Target, the bacterial 1,6-anhydro-N-acetylmuramyl-L-alanine amidase AmpD: MLLENGWLSDITHTPSPHYDGRPNNEVPSLLVIHNISLPPGEFGGPYIDQLFTATLDPTAHPYFADISHLRVAAHCLIRRDGQTTQYVSFDERAWHAGVSVFEGRERCNDFSIGIELEGTDTLPFTTEQYHALAAITHLLMRDYPITPSRITGHSDIAPGRKTDPGPAFDWDGYHRLLQENWTENKGSLDQ

Starting design, a 65-residue minibinder: MTLEEYAVEFAIEITAIAQKKGGSHQYVHKNVRELIEDFLKRNGLGDTVDVDDFRPLFAEAFYIN

Computed backbone of the complex, before any changes:
């Protein structure tokens, strides 16, 4: 897996219209971790792709009537088995964070990358999801000014409004995995 | 306050309610219209802001995960 012109190789690309240019062509400097499931608590369906590509049928589930019109997308989705889809170039502004603040700076979409893990606040994420996330994060830290202190949760940038990635997200395990990749995979990335 | 700011305030209130209900999206979904009506009334907006105009602003503030 390589990163070139803001796109990951060897994964599914499903281009979303829910993006625009970053103001002043700013290089992203923040990584925001999310969770998502559609319908809530259900995995594997087509509905997240459909939400992010503006094709979600508002009548397909009672929950969808309130969300099908939202102009939202993350940059990537990591499914339960680690399968990854990219919707937006990392160089572009995906509409994933909403009203947000990081270290006193508002509008985190302007300078951040959003990655969704298929899951819930309370269900443990899978080993495959952590490995995929860490591999992608390593490429992002290589090519963008994103340091470990600039990797955060949606709940941290939208406190009280958002709860994801939730208490089930193992921040300590994730950070250890990033350090191990740095040490064990010098010049070698998931290819 | 703008309506967008009210929507954020309401989303914070609803998030707290959902957490007390064990993260119950079913409770929120079933009751959302009444919760919006009550919120608008409590904030002096009940006669001037339509629930159906507020609901999309709330959805954006609450459902972006």
């Amino acid at each position: 897996m390589l990163l070139e012109n803001g796109w990951l190789s060897d994964i599914t690309h499903t281009p979303s219209p829910h993006y625009d240019g970053r103001p002043n062509n700013e290089v992203p400097s923040l990584l925001v971790i999310h969770n998502i499931s559609l319908p809530p608590g259900e995995f594997g369906g087509p509905y997240i792709d459909q939400l992010f590509t503006a094709t979600l049928d508002p009548t397909a589930h009672p929950y969808f009537a309130d969300i099908s019109h939202l102009r939202v997308a993350a940059h990537c989705l990591i499914r339960r088995d680690g399968q990854t889809t990219q919707y937006v170039s990392f160089d572009e502004r995906a509409w994933h964070a909403g009203v947000s603040v990081f270290e006193g700076r508002e509008r985190c979409n302007d300078f951040s990358i959003g990655i969704e893990l298929e899951g819930t606040d309370t269900l443990p994420f899978t080993t495959e999801q952590y490995h995929a996330l860490a591999a992608i994060t390593h490429l992002l830290m290589r090519d963008y000014p994103i340091t470990p202190s600039r990797i955060t949760g949606h709940s941290d940038i939208a406190p009280g409004r958002k709860t994801d990635p939730g208490p089930a997200f193992d921040w300590d395990g994730y950070h250890r995995l990033l350090q191990e990749n740095w040490t064990e995979n010098k010049g070698s990335l998931d290819q | 306050m703008t309506l967008e700011e009210y929507a954020v305030e309401f989303a914070i209130e609803i998030t707290a309610i959902a957490q007390k209900k064990g993260g119950s999206h079913q409770y929120v979904h079933k009751n959302v219209r009444e919760l919006i009506e009550d919120f608008l009334k409590r904030n002096g907006l009940g006669d001037t802001v339509d629930v159906d105009d507020f609901r999309p602003l709330f959805a954006e503030a609450f459902y972006i995960n």

The site comprised two main regions of the target: residues P62 to V72, which present hydrophobic side chains around the acidic D66, and the basic G160 to T163 loop together with V99. Binder helix 1 lay against the second region, helix 2 met the first, and helix 3 and the C-terminal tail reached both. Below, target residues are identified as such, and all others belong to the binder. Nothing was tested in the laboratory; all structures and binding effects are computational predictions.

## Trial 1: A59V/E60V

The A59V/E60V variant was predicted to bind far less tightly than the starting design, which remained the baseline. In helix 3, V59 pressed against target D66 and L70, which alanine had only grazed, while V60 lost the glutamate's marginal contact with target R161. N65 gained a backbone hydrogen bond with target V99, but V8 lost its packing there. Two adjacent β-branched residues may have strained the helix.

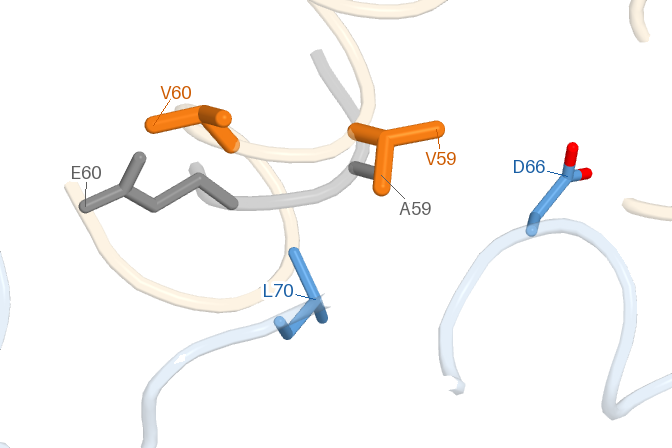
A59V/E60V near target D66 and L70, with old side chains in gray, new ones in orange and target residues in blue. Each close-up shows one of several predicted models, with close polar atoms joined by dashes; only those that persist from model to model count as bonds in the text.

## Trial 2: A61Q

Modelling A61Q suggested better binding, and the variant became the baseline. This helix 3 position bonded to target R161 through its backbone both before and after. The gains appeared in the tail, where I64 met target I36 and the N65 backbone formed a hydrogen bond to target H154, so the benefit was probably indirect.

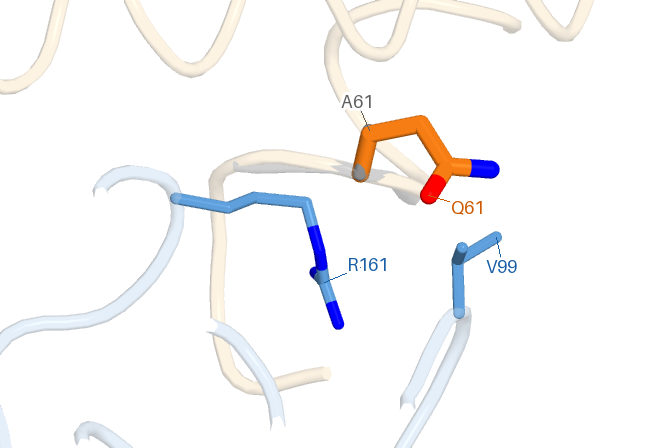
A61Q beside target V99 and R161.

## Trial 3: Q61N/N65F

For Q61N/N65F, the prediction was weaker binding, and the baseline was kept. N61 preserved the backbone bond to target R161. The terminal N65 had touched target V72 and formed hydrogen bonds with target G98, H154 and R161, whereas F65 rested against target I36. Losing that polar network plausibly outweighed a new bond from the I64 backbone to target K162, although neither substitution was tested alone.

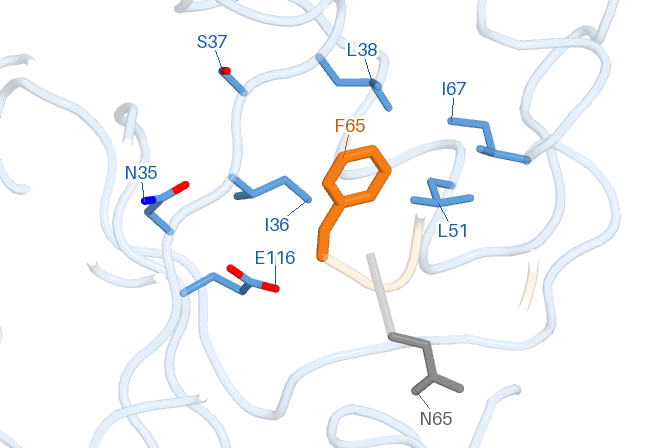
N65F near target N35, I36, L51, I67 and E116, with the old binder laid onto the new pose.

## Trial 4: E4L/Y63L

In the model, E4L/Y63L appeared inconsequential for binding and was not carried forward. L4 in helix 1 packed against target V99, which glutamate had scarcely reached. L63 in helix 3 kept the tyrosine's contacts with target Y63, D66 and I67 and added a backbone bond to target Y63, suggesting that an aromatic ring was not essential. Gains elsewhere came with losses, including I64 packing against target I36 and V72.

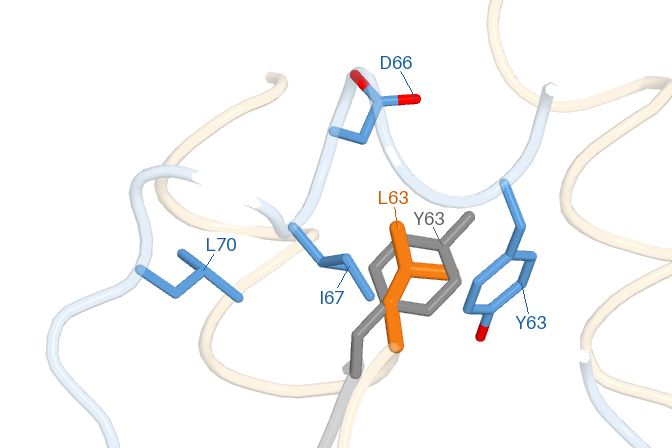
Binder Y63L among target Y63, D66, I67 and L70.

## Trial 5: I12T/Y63N

With I12T/Y63N installed, the design was expected to be a far inferior binder, and the baseline stood. I12 in helix 1 had rested on target G160 and R161, and binder Y63 on target Y63, D66 and I67. The variant could not be placed reliably, so its contacts are unknown. Smaller, polar residues may have weakened both packing sites at once.

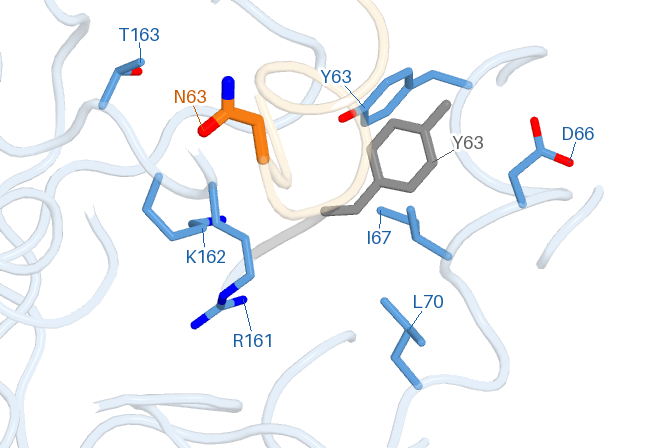
Binder Y63N with target Y63, D66, I67, L70 and R161 to T163.

## Trial 6: H25K/V32R

The H25K/V32R variant was predicted to bind more tightly and became the baseline. In helix 2, V32 had made no stable target contact, whereas the longer, cationic R32 formed a salt bridge with target D66. K25 still lay against target Y63, but lost the histidine's hydrogen bond to it and approached the like charge of target K162. H29 also lost a hydrogen bond to target D66. The salt bridge is a plausible source of the gain, but the substitutions were not separated.

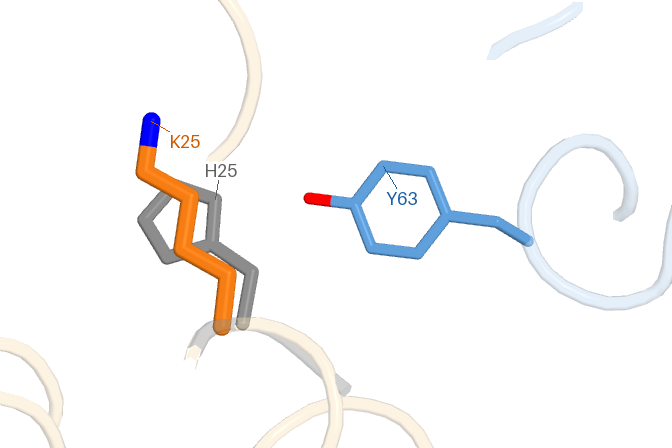
H25K beside target Y63.

## Trial 7: E4D/A18M

Modelling E4D/A18M suggested essentially unchanged binding, and neither helix 1 substitution was retained. Shortening E4 removed only a glancing contact with target V99, and position 18 engaged the target with neither side chain. K25 no longer sat close to target K162, with no evident net benefit.

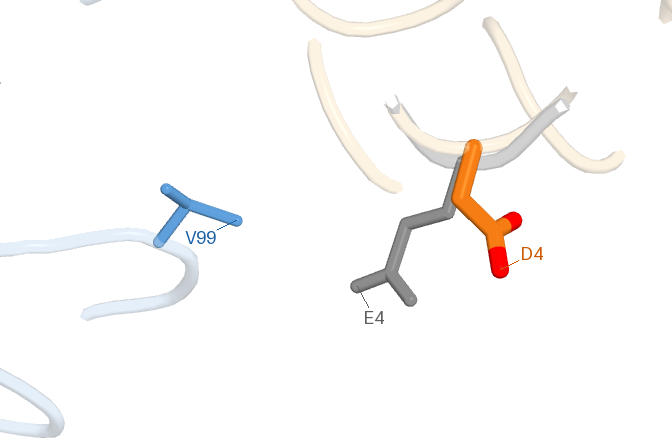
E4D near target V99.

## Trial 8: E60V/Q61W

For E60V/Q61W, computed binding was far worse, and the pair was discarded. V60 touched target L70 as glutamate had. W61 kept the backbone bond to target R161 and added packing against target G98, V99 and R161. However, V8, A11 and K25 lost their respective contacts with target V99, R161 and Y63. The bulky indole may have displaced neighboring helices, and valine may have destabilized helix 3.

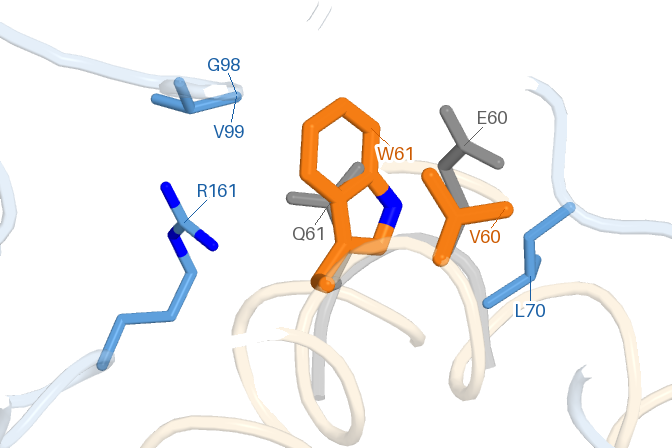
Q61W and E60V with target L70, G98, V99 and R161.

## Trial 9: F62N/N65E

In the model, F62N/N65E appeared highly unfavorable to binding, leaving the baseline unchanged. The F62 backbone in helix 3 had bonded to target K162, and N65 to target G98, H154 and R161. No dependable arrangement emerged for the variant. Removing the phenyl ring may have loosened the end of the helix, or the added charge may have disturbed the tail.

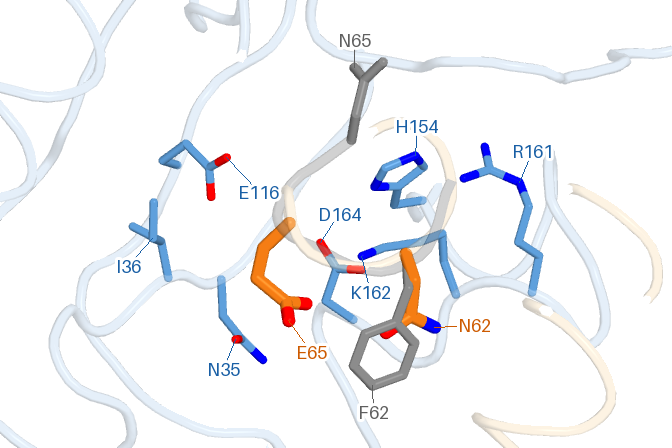
N65E and F62N near target N35, E116, H154, R161, K162 and D164, with the variant laid onto the earlier design's pose.

## Trial 10: A18M

With A18M alone, the design was expected to be an equivalent binder, and the substitution was not kept. Neither residue made a persistent target contact, consistent with a position outside the interface. A11 lost its packing against target R161, while K25 was no longer near the like charge of target K162.

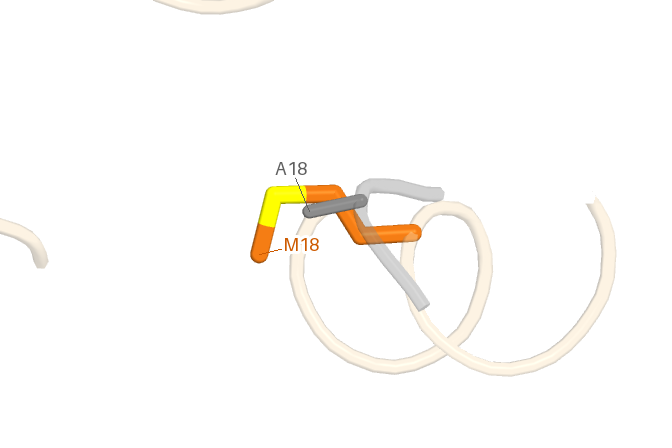
A18M, with no target residue close enough to be drawn.

## Trial 11: K25G

The K25G variant was predicted to bind less tightly than the baseline, so lysine stayed. Glycine removed both the packing against target Y63 and the charge near target K162. The packing apparently mattered more than any repulsion, although glycine may also have made helix 2 more flexible.

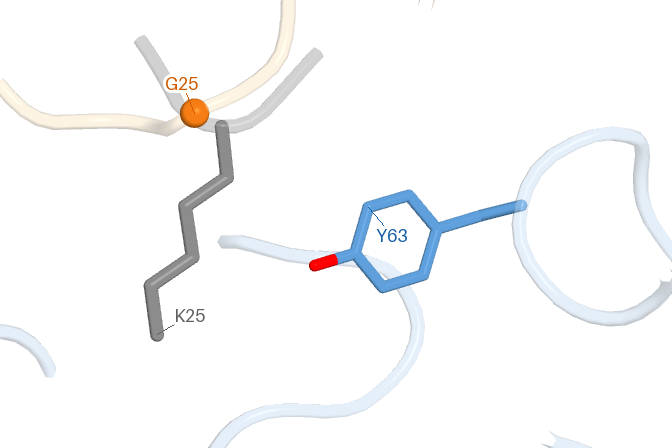
K25G beside target Y63.

## Trial 12: I12E/Y63D

Modelling I12E/Y63D suggested much poorer binding, and the baseline was retained. E12 still met target G160 and R161, and D63 still met target Y63 and I67, adding a hydrogen bond to that tyrosine. Yet the binder shifted, and K25, H29 and N65 lost interactions with target Y63, P62 and H154, respectively. Carboxylates are costly to bury, and D63 may also have been repelled by target D66.

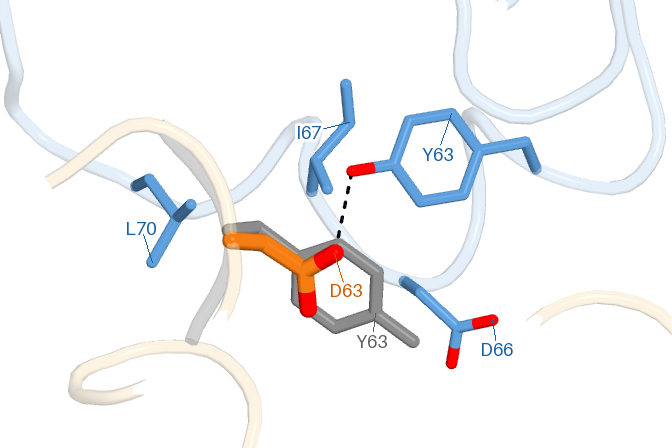
Binder Y63D among target Y63, D66, I67 and L70.

## Trial 13: I14G/P56K

For I14G/P56K, the prediction was stronger binding, and both substitutions entered the baseline. Neither position had a stable target contact before or after, so direct contacts do not explain the result. Elsewhere, Q26 reached target Y63, and I64 exchanged target I36 for I67 and gained a backbone bond to target K162, while N65 lost contacts with target V72 and G98. Replacing proline may have relaxed helix 3, but a contribution from G14 in helix 1 cannot be excluded.

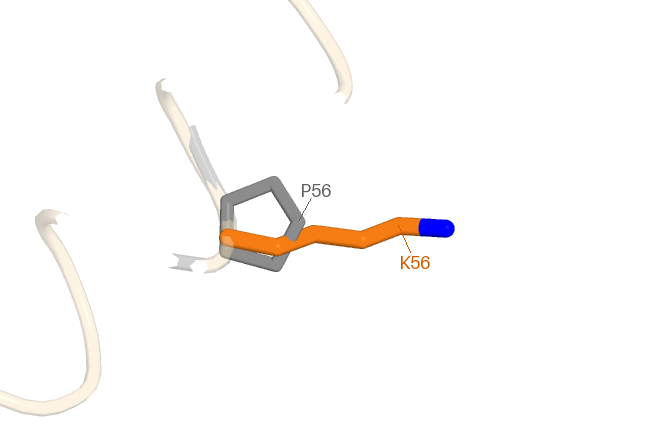
P56K, with no target residue near enough to be shown.

## Trial 14: R55N

In the model, R55N appeared to have little effect on binding and was not adopted. In helix 3, the arginine's packing and salt bridge with target D66 gave way to a hydrogen bond, and H29 gained packing against the same aspartate. With R32 also available to pair with that charge, a neutral donor may have sufficed.

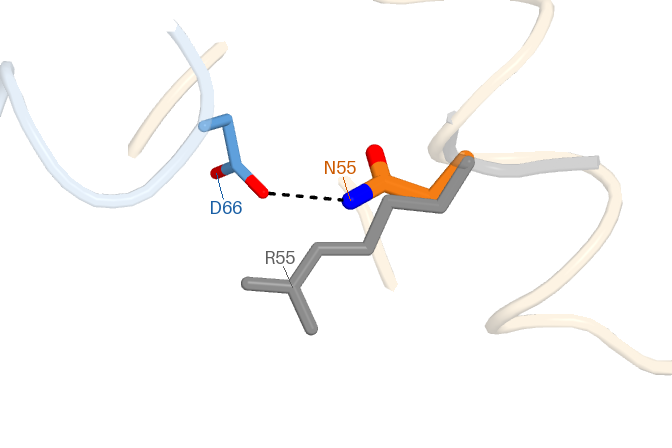
R55N beside target D66.

## Trial 15: Q61A

With Q61A restoring the original residue, the design was expected to bind about equally well, and Q61 was kept. The backbone bond to target R161 persisted, although K25 lost contact with target Y63. The advantage of glutamine in trial 2 thus seemed to depend on the surrounding sequence, which had since changed.

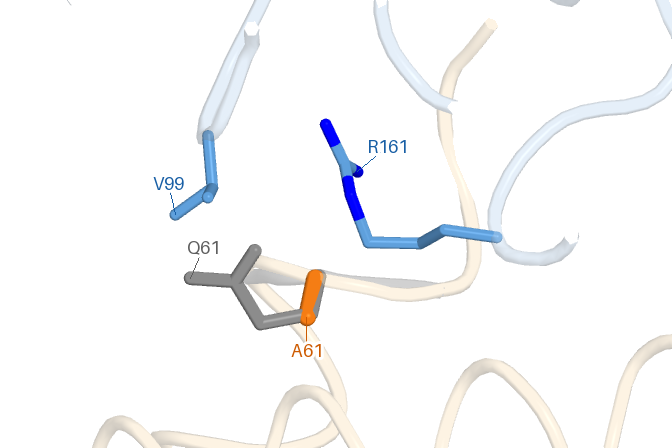
Q61A beside target V99 and R161.

## Trial 16: E60Q

The E60Q variant was predicted to bind about as tightly as the baseline, which stayed in place. Glutamine lay against target L70 just as the similarly shaped glutamate had, suggesting that the negative charge contributed little.

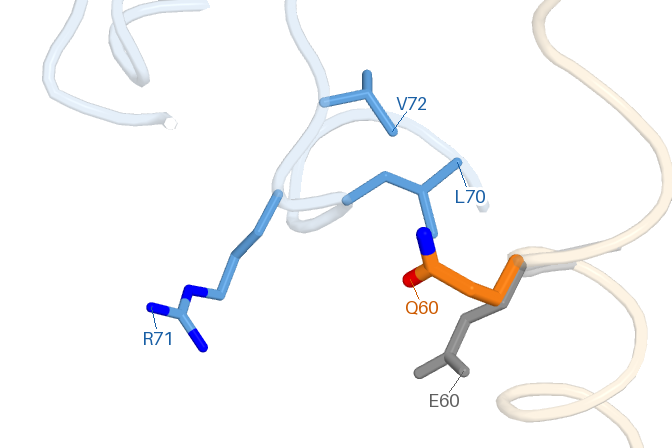
E60Q near target L70, R71 and V72.

## Trial 17: I12V/R32Y

Modelling I12V/R32Y suggested poorer binding, and the pair was not retained. V12 preserved the contacts with target G160 and R161, but Y32 made no lasting contact in place of the salt bridge to target D66. R55 also lost packing there, though H29 and N65 gained hydrogen bonds to target D66 and H34, respectively. The result fits a useful role for R32, without excluding a cost from the smaller V12.

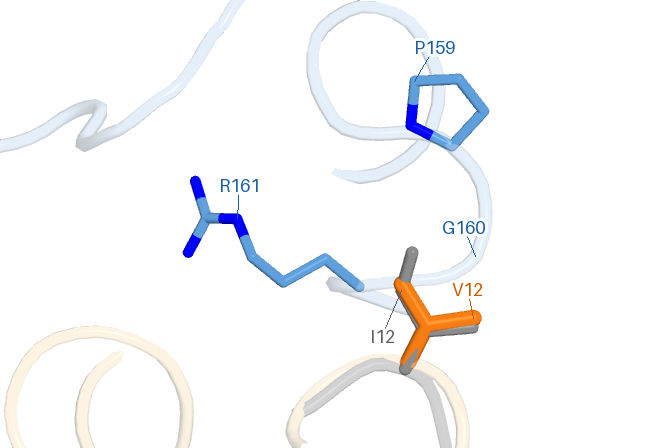
I12V beside target P159, G160 and R161.

## The resulting design

The best design overall carried I14G/H25K/V32R/P56K/A61Q: MTLEEYAVEFAIEGTAIAQKKGGSKQYVHKNRRELIEDFLKRNGLGDTVDVDDFRKLFAEQFYIN

It was predicted to bind far better than the starting design, and its interface was modelled with confidence.

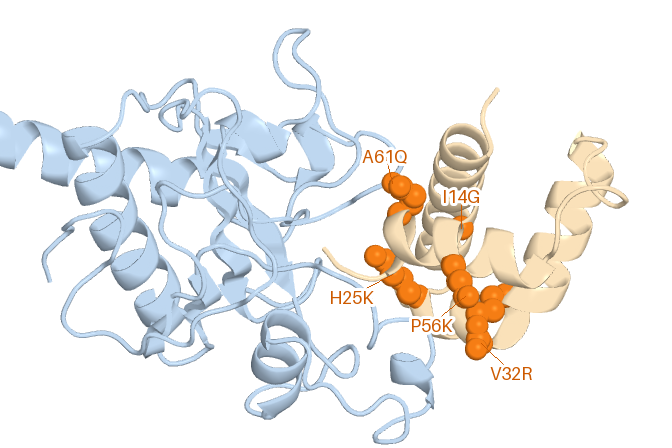
The whole final complex, with the target in pale blue, the binder in pale orange and side chains that differ from the start as orange spheres.

## What the target favors

Around target D66, the predictions favor cationic or hydrogen-bonding partners: arginine at binder position 32, and arginine or asparagine at 55. The neighboring hydrophobic surface suits side chains large enough to cover it. K25, Q26, H29 and binder Y63 surrounded target Y63, and I64 packed against target L51, I67 and V72. Leucine appeared acceptable at 63, as did glutamine at 60 against target L70.

Along target V99 and the basic loop, the predictions favor nonpolar packing from V8, A11 and I12, supported by the polar T15 and Q19. The backbones of binder residues 61, 62 and 64 supplied hydrogen bonds to target R161 and K162, with either alanine or glutamine serving at 61. A small, neutral, polar residue is favored at 65, where asparagine ultimately bonded to target N35 and touched target D164.

The predictions argue against glycine at 25. With less certainty, because these substitutions came in pairs, they also disfavor polar or acidic replacements at 12 and 63, tyrosine at 32, valine at 59 and 60, tryptophan at 61, asparagine at 61 or 62, and phenylalanine or glutamate at 65. Added local packing was not enough to improve predicted binding when contacts across several helices were lost.